User: Target, a lysozyme inhibitor LprI family protein from the Rhizobium/Agrobacterium group, perhaps one domain of it: MKRALPAAAGFVLLGFSLPTGAAAQQPVFNCDNPEQQQAMNYCAGVAYGRADRELNRVYRQAMAWAREQDADWQDTDEGKVGAVTALKKAQRGWIDYRDGQCDAYGFQARGGSMEPQLVADCMTDLTKKRTEELHALFEDKGR
Starting binder, a 64-residue minibinder: MKSIEELLKEFDEAYEKYKKKDDDVFYTIKSTFERFLKYEDKGYSPNRELLEYLFDQFLLDLEE

The predicted pose of the binder on its target:
């Protein structure tokens, strides 16, 4: 009696997929020189998405720094504010600020098709500035 | 064709699945997703395609 000893096949974890990191998604429009408002709105959103990804990368680094600060000081049991809690509060407040400020900025084109572009452009600018602020918290100066 | 509501539901499901890693990171992306829904395109922006692009970028953040 034969056994299916090809059971060795199970091992092949061929279930893996090879994600192509940087090329996971291409924009619908070519954003090198958009000439229609629809393309400009889309490309402004893409630019914001890129700025947001860089912010998130830097925020993870800032959070790692904040966790180290709390591990060093260990004084939150005394009712003092820890670095992690402060950073989360700051980030959530900044998101509300960004949203309100950029909604107000977009009013320059309220009623027109350009409003989404102005909102996204504002969000991109504020997000890049926030990324610099976060980087400054933990940047190793004077190496 | 998926509606905007279906895309938002898929976003929320992915967020719940992965949020324990980087809760505040995904809060910014979710806020953006919801805001662009408010600017629903009246023929000037393909909000659906932008929302799908942003969703894919969100998933890339999870892979580290």
């Amino acid at each position: 009696m034969k056994r299916a000893l090809p059971a060795a096949a199970g091992f092949v974890l061929l279930g893996f997929s090879l994600p192509t990191g940087a090329a996971a998604q291409q924009p619908v429009f070519n954003c090198d020189n958009p000439e229609q408002q629809q393309a400009m709105n889309y490309c402004a959103g893409v630019a914001y998405g890129r700025a947001d990804r860089e912010l998130n990368r830097v925020y993870r680094q800032a959070m790692a720094w904040a966790r180290e600060q709390d591990a060093d000081w260990q004084d939150t049991d005394e009712g003092k504010v820890g670095a992690v809690t402060a950073l989360k509060k700051a980030q959530r407040g900044w998101i509300d600020y960004r949203d309100g400020q950029c909604d107000a900025y977009g009013f320059q084109a309220r009623g027109g098709s350009m409003e989404p572009q102005l909102v996204a452009d504002c969000m991109t600018d504020l997000t890049k500035k926030r990324t610099e602020e976060l980087h400054a918290l933990f940047e190793d100066k004077g190496r | 064709m998926k509606s905007i509501e279906e895309l938002l539901k898929e976003f929320d499901e992915a967020y719940e699945k992965y949020k324990k890693k980087d809760d505040d990171v995904f809060y910014t992306i979710k806020s953006t997703f919801e805001r662009f829904l408010k600017y629903e395109d009246k023929g000037y922006s393909p909000n659906r395609e932008l929302l799908e692009y942003l969703f894919d970028q969100f998933l890339l953040d999870l892979e580290e």
Where does the binder sit, and how firm is the evidence?

Model: The modelled site is mostly helical. It mixes aromatic residues (Tyr42, Tyr48, Tyr59), arginines (Arg53, Arg60, Arg92, Arg98) and acids (Asp52, Asp96, Asp99), with loop residues such as Gln25 and Phe29 at its edge. The starting binder has no pose the model trusts, so its contacts can't be read. Structures and binding effects here are all computed; none has been measured.

User: Take a first variant: Thr28 to Tyr on helix 2 and Gln57 to Asp on helix 3. What happens?

Model: What the old residues touch is unknown. The variant ranks worse, so the start remains the incumbent. It has no trustworthy pose either, and the contacts can't explain the result.

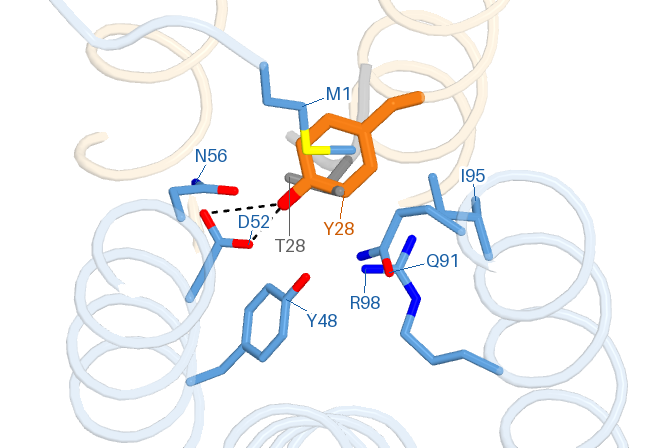
Close-up of Thr28 to Tyr, with the old side chain gray, the new one orange and target residues, including Tyr48, Asp52 and Ile95, blue. These views use one predicted model apiece and draw its polar contacts as dashes; the text counts only contacts that most of the models share.

User: And Ser45 to Gln in the loop, with Glu49 to Asp, Leu50 to Gln and Asp61 to Ala on helix 3?

Model: The old contacts are again unreadable. By the model, this variant is less likely to bind, and the incumbent stands. No reliable pose emerges, so the four substitutions can't be told apart.

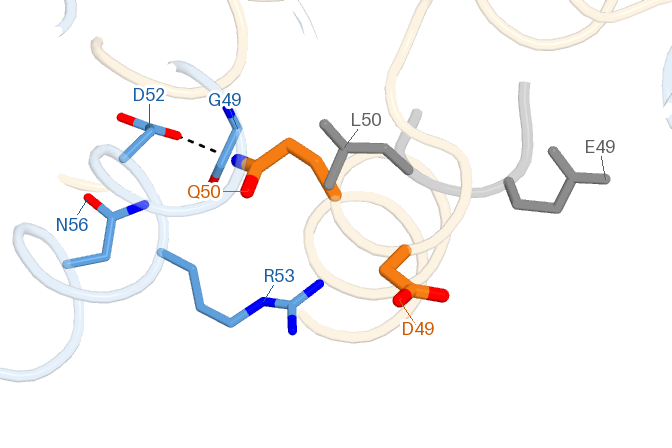
Close-up of Leu50 to Gln and Glu49 to Asp, the old binder laid onto the new pose, near target Gly49, Asp52, Arg53 and Asn56.

User: From the same start, how do Phe26 to Tyr on helix 2 and Asp61 to Ser on helix 3 fare?

Model: Neither old residue has a readable contact. Predicted binding is improved, and this variant becomes the incumbent. Tyr26 holds no lasting contact, while the backbone of Ser61 hydrogen-bonds to the target's Arg60. Since the serine side chain doesn't make that bond, the gain is only partly explained.

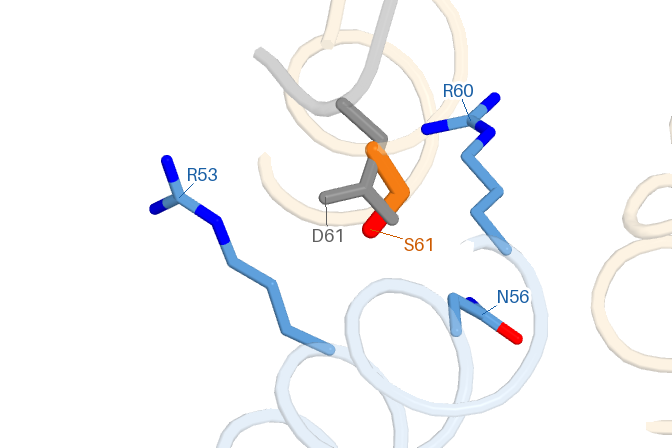
Close-up of Asp61 to Ser, with target Arg53, Asn56 and Arg60.

User: Now Ser45 to Thr, Glu49 to Arg, Leu50 to Phe and Gln57 to Met?

Model: In the incumbent, Ser45 grazes target Gln38, Glu49 lies against Gln26, Leu50 rests on Tyr42 and Gly45, and Gln57 hydrogen-bonds to Arg53. The substitutions are computed to be unfavorable together, so they are dropped. The pose is no longer dependable. One possible factor is that methionine can't replace glutamine's hydrogen bond to Arg53.

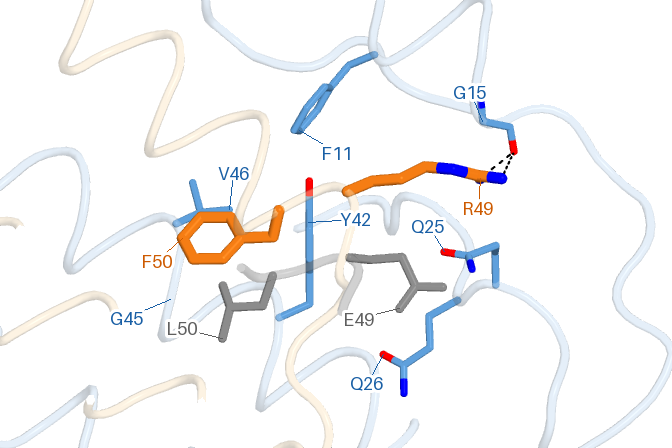
Close-up of Leu50 to Phe and Glu49 to Arg, near target Gln26, Tyr42 and Gly45.

User: What about Glu13 to Gln on helix 1, Asp24 to Gln on helix 2 and Ser61 to Pro on helix 3?

Model: Glu13 touches nothing lasting. Asp24 sits against target Tyr59 and Lys88 and forms a salt bridge with Arg92; Ser61 has its backbone bond to Arg60. This variant ranks far worse, leaving the incumbent in place. Its pose can't be trusted, but neutral glutamine can't keep the salt bridge to Arg92, which probably contributes.

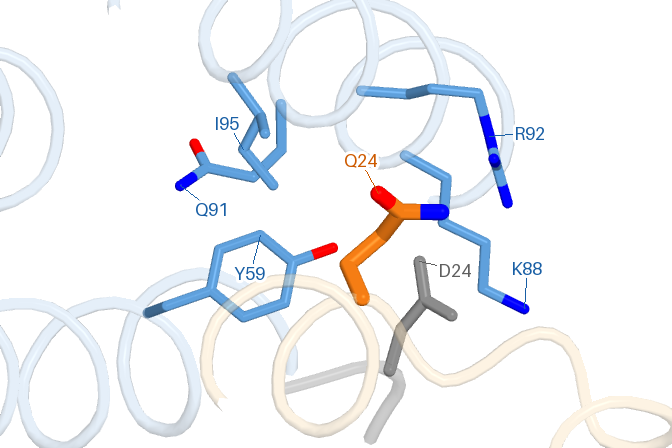
Close-up of Asp24 to Gln, with target Tyr59, Lys88 and Arg92.

User: Consider Lys21 to Gln in a loop, Ser31 to Gln on helix 2 and Gln57 to Asn on helix 3.

Model: Lys21 sits near target Arg60, like charge facing like. Ser31 hydrogen-bonds to Arg98 and Asp99, and Gln57 to Arg53. Predicted binding is greatly reduced, and the incumbent holds. No firm pose remains. Removing Lys21's charge should ease repulsion, so the loss more likely comes from the other two, perhaps from glutamine's extra bulk at position 31.

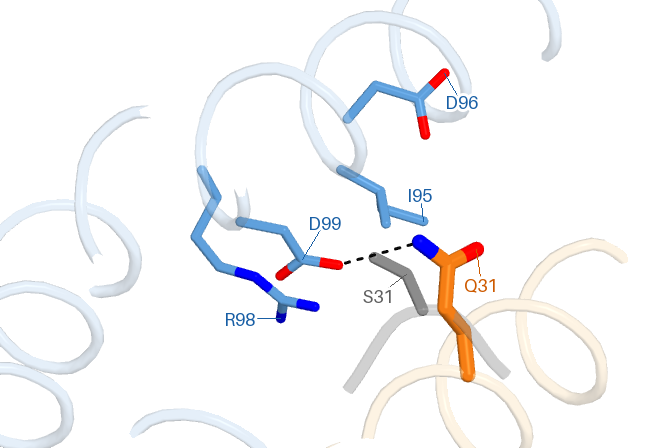
Close-up of Ser31 to Gln, with target Arg98 and Asp99.

User: Does Ile29 to Arg on helix 2, paired with Tyr44 to Gln in the loop, change the prediction?

Model: Ile29 only brushes target Asp52 and Asn56, whereas Tyr44 hydrogen-bonds to Glu115 and lies on Pro116. The pair ranks worse and isn't kept. Again the pose is uncertain. Glutamine lacks the aromatic ring that covers Pro116, a likely cost, though this variant doesn't isolate it.

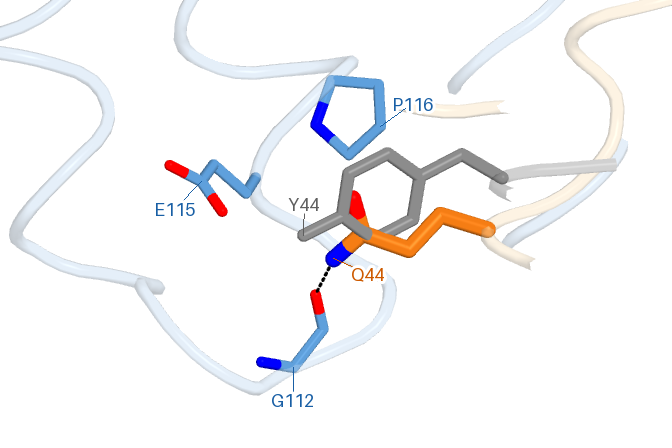
Close-up of Tyr44 to Gln, with target Gly112, Glu115 and Pro116.

User: Try Asp24 to Glu and Ile29 to Arg on helix 2, Pro46 to Gly in the loop and Asp56 to Leu on helix 3.

Model: Asp24 has the contacts already described, Ile29 and Pro46 touch the target only lightly, and Asp56 has no lasting contact. The variant is computed to be far more favorable and becomes the incumbent. Glu24 keeps the salt bridge to Arg92 and adds a hydrogen bond to Tyr59; Arg29 gains a salt bridge with Asp52. Gly46 still touches lightly, and Leu56 has no steady partner. The pose also shifts, bringing Thr32 and Phe36 onto Met123. Better charge pairing may help, but no single substitution can claim the gain.

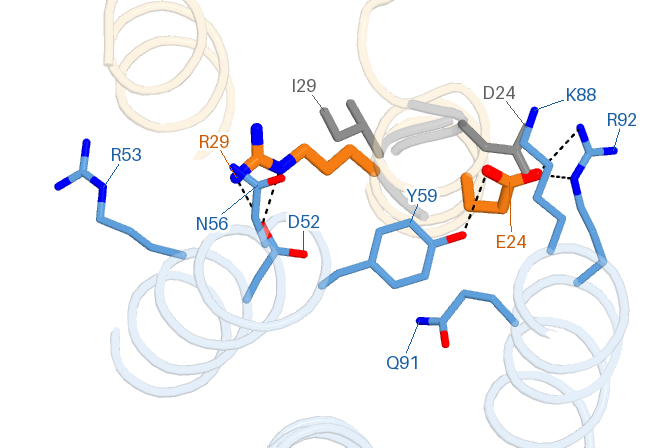
Close-up of Asp24 to Glu and Ile29 to Arg, with target Asp52, Tyr59 and Arg92.

User: On that new incumbent, what do Ser45 to Asn, Glu49 to Arg, Leu50 to Pro and Ser61 to Thr do?

Model: Ser45 touches target Gln38, Glu49 rests on Phe29 and Tyr42, and Leu50 on Tyr42 and Gly45; Ser61 now touches nothing lasting. The model scores this variant as much less likely to bind, so nothing is carried forward. The confident pose disappears. Proline tends to disrupt helices, so Pro50 is a plausible culprit among the four.

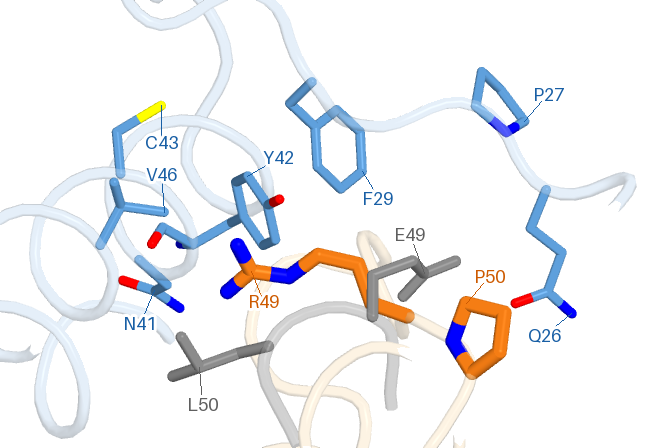
Close-up of Glu49 to Arg and Leu50 to Pro, the variant laid onto the earlier design's pose, near target Phe29 and Tyr42.

User: Then Val25 to Ile and Thr28 to Ser on helix 2, with Leu50 to Ala on helix 3?

Model: Val25 sits on target Asn56. Thr28 touches Ile95 and hydrogen-bonds to Arg98 through its backbone. Leu50 rests on Tyr42 and Gly45. The variant ranks better and is the new incumbent. Ile25 also reaches Tyr59, Ser28 bonds to Arg98 with its side chain, and Ala50 keeps only Tyr42. The pose shifts, and Tyr27 now meets Ile95 and Asp96. Isoleucine's extra bulk may help at position 25, but the substitutions came together.

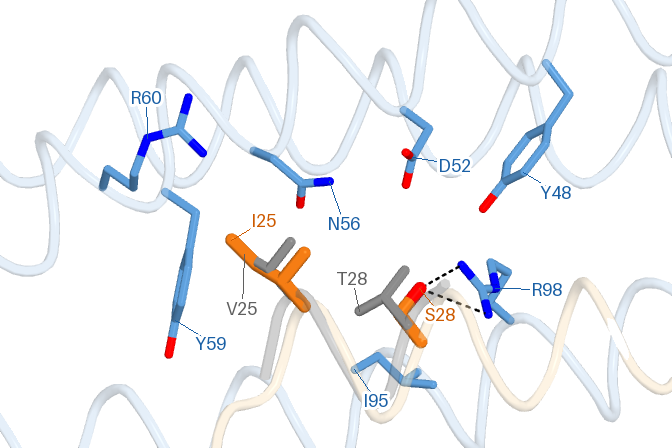
Close-up of Thr28 to Ser and Val25 to Ile, with target Asn56, Tyr59, Ile95 and Arg98.

User: What follows from Ser31 to Arg on helix 2 and Tyr44 to Gln in the loop?

Model: Ser31 hydrogen-bonds to target Asp99; Tyr44 touches Ser113 and Pro116 and hydrogen-bonds to Glu115. Predicted binding is reduced, and the incumbent stays. Arg31 does form salt bridges with Asp96 and Asp99, but Gln44 keeps only Pro116. The smaller, non-aromatic side chain at 44 probably costs more than the new charge pairs return.

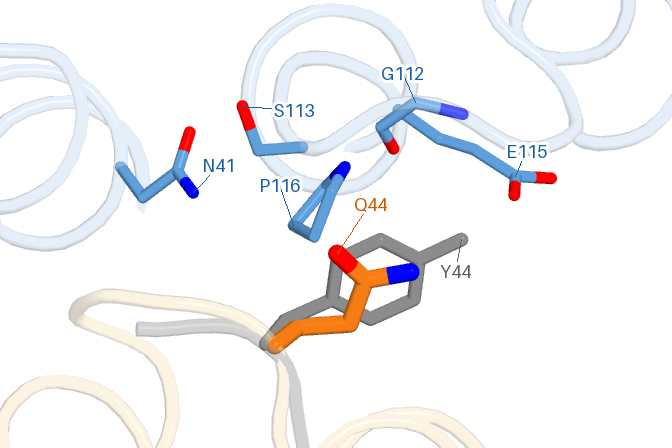
Close-up of Tyr44 to Gln, with target Ser113, Glu115 and Pro116.

User: How about Leu7 to Ile on helix 1, Tyr27 to Arg on helix 2, Ser45 to Leu in the loop and Tyr53 to Asn on helix 3?

Model: Leu7 has no lasting contact. Tyr27 lies on target Arg92, Ile95 and Asp96, with a hydrogen bond to Asp96. Ser45 touches Gln38 and bonds to Asn41 through its backbone, and Tyr53 covers Gln25 and Val46. The variant ranks far worse and is set aside. Arg27 now faces Arg92, Leu45 touches only Asn41, and Asn53 reaches nothing steady. Repulsion at 27 and the lost aromatic at 53 are both plausible causes.

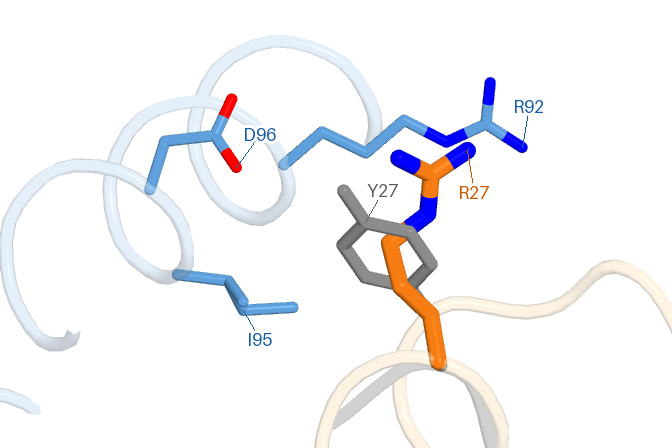
Close-up of Tyr27 to Arg, with target Arg92, Ile95 and Asp96.

User: And Ser31 to Glu and Phe36 to Tyr on helix 2, plus Leu59 to Pro on helix 3?

Model: Ser31 hydrogen-bonds to target Asp99, Phe36 rests on Gly45, and Leu59 touches nothing lasting. Together they are computed to be highly unfavorable, so the incumbent remains. Glu31 sits near Asp99, acid against acid, and Tyr36 has only a light hold on Gly45 and Ala120. The pose shifts, and Glu24 loses its salt bridge with Arg92. Charge repulsion at 31 is one likely contributor.

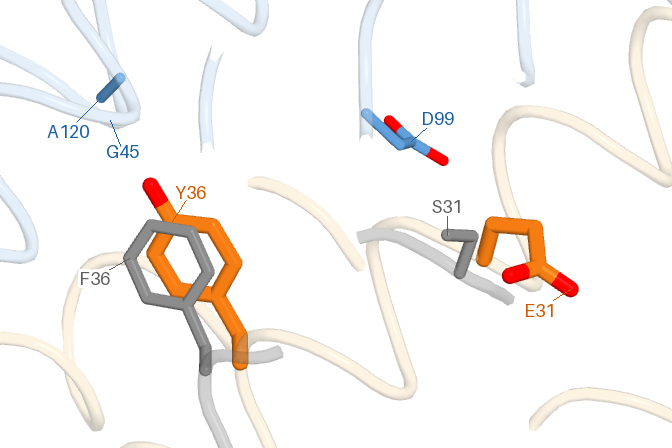
Close-up of Ser31 to Glu and Phe36 to Tyr, with target Gly45, Asp99 and Ala120.

User: Next, Tyr39 to Phe on helix 2, Gly46 to Pro in the loop and Leu56 to Asp on helix 3?

Model: Tyr39 rests on target Pro116, Gly46 grazes Gln38 and Tyr42, and Leu56 now lies on Gln25. By the model, binding is much less likely, and the incumbent is unchanged. Yet Phe39 touches more, adding Glu115 and Val119, and Pro46 gains contact with Phe29. Asp56 loses Gln25, and Arg35 loses Val119 and Met123. Those losses may matter, but the contacts don't fully explain so large a drop.

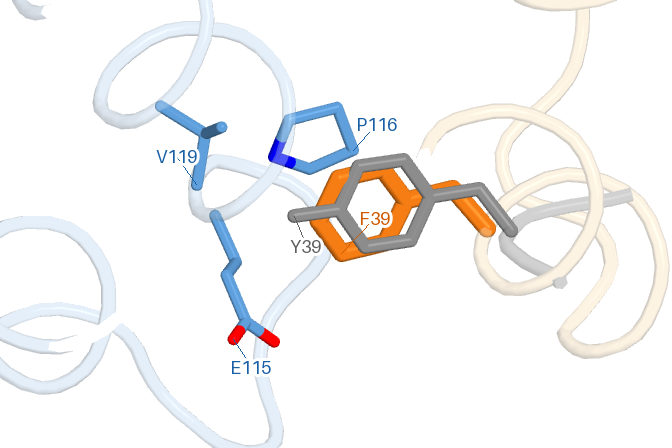
Close-up of Tyr39 to Phe, with target Glu115, Pro116 and Val119.

User: What if Tyr39 becomes Trp, Tyr44 Lys, Leu56 Ile and the terminal loop's Glu64 Lys?

Model: Tyr39, Tyr44 and Leu56 have the contacts already given, and Glu64 forms a salt bridge with target Arg53. This variant ranks far worse, so none of it is retained. Trp39 gains Glu115 and Val119, and Ile56 gains Phe16, but Lys44 merely grazes Gln38 and Lys64 holds nothing. Losing the aromatic at 44 and the acid at 64 likely outweighs the added contacts.

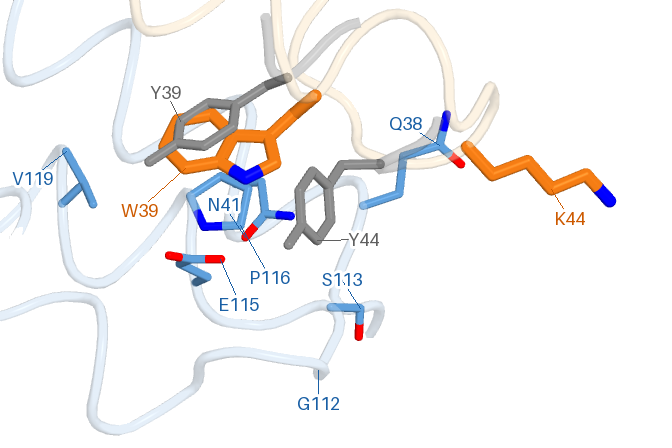
Close-up of Tyr39 to Trp and Tyr44 to Lys, with target Gln38, Glu115, Pro116 and Val119.

User: And Ser28 to Asp, Tyr53 to Ser, Leu59 to Ala and Glu64 to Gly?

Model: Ser28 touches target Ile95 and hydrogen-bonds to Arg98, Tyr53 covers Gln25 and Val46, Leu59 is idle, and Glu64 pairs with Arg53. Predicted binding is greatly reduced, and the incumbent survives. Asp28 gains a salt bridge with Arg98 but sits near acidic Asp52. Ser53 touches only lightly, and Gly64 has no partner. Here the lost contacts at 53 and 64 are the likelier reason.

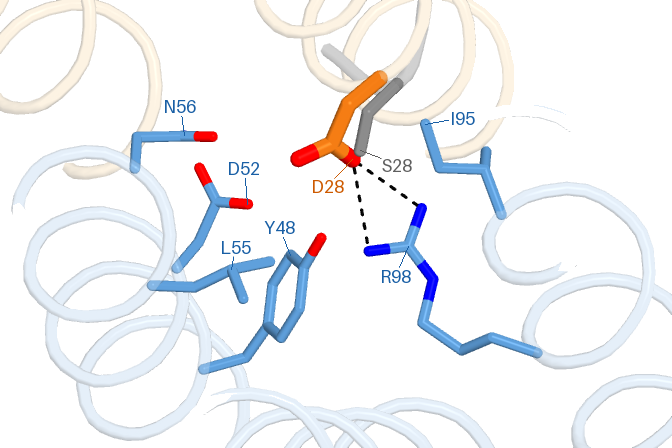
Close-up of Ser28 to Asp, with target Tyr48, Asp52, Ile95 and Arg98.

User: Which design is best overall, and what does this target want?

Model: The best is the variant that brought in Ile25, Ser28 and Ala50 on top of the earlier gains. It ranks far better than the start, with a confident predicted interface.
Best design: MKSIEELLKEFDEAYEKYKKKDDEIYYSRKSTFERFLKYEDKGYSGNREALEYLFLQFLLSLEE

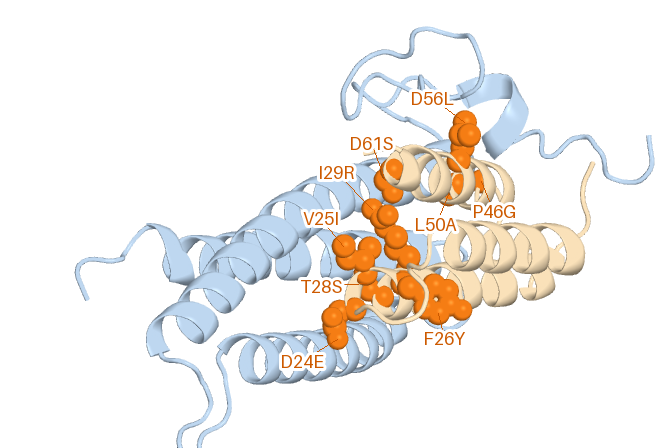
The whole final complex, target pale blue and binder pale orange, with side chains that differ from the start as orange spheres.

User: What should a designer take from it?

Model: The predictions favor helix 2 as the main contact surface. They favor an acid at 24 for target Arg92, a mid-sized hydrophobic at 25, an aromatic at 27, and small polar serines at 28 and 31. Arg29 and Arg35 suit the target's acids, Asp52 on one side and Asp99 and Asp103 on the other. In the loop, Tyr44 is the clearest preference: every variant replacing it ranks worse, though always alongside other substitutions. On helix 3, Tyr53 covers Gln25 and Val46, Gln57 bonds to Gln25 and Arg53, and small Ala50 is tolerated against Tyr42. An acid at 64 suits Arg53.

What to avoid is like charge near Arg92 or Asp99, polar replacements for Tyr44 or Tyr53, and, more tentatively, proline within helix 3. Extra contact alone is no guarantee, as the larger footprints of Phe39 and Trp39 show. Most substitutions were tested in groups, so these are leanings of the model, not proven rules.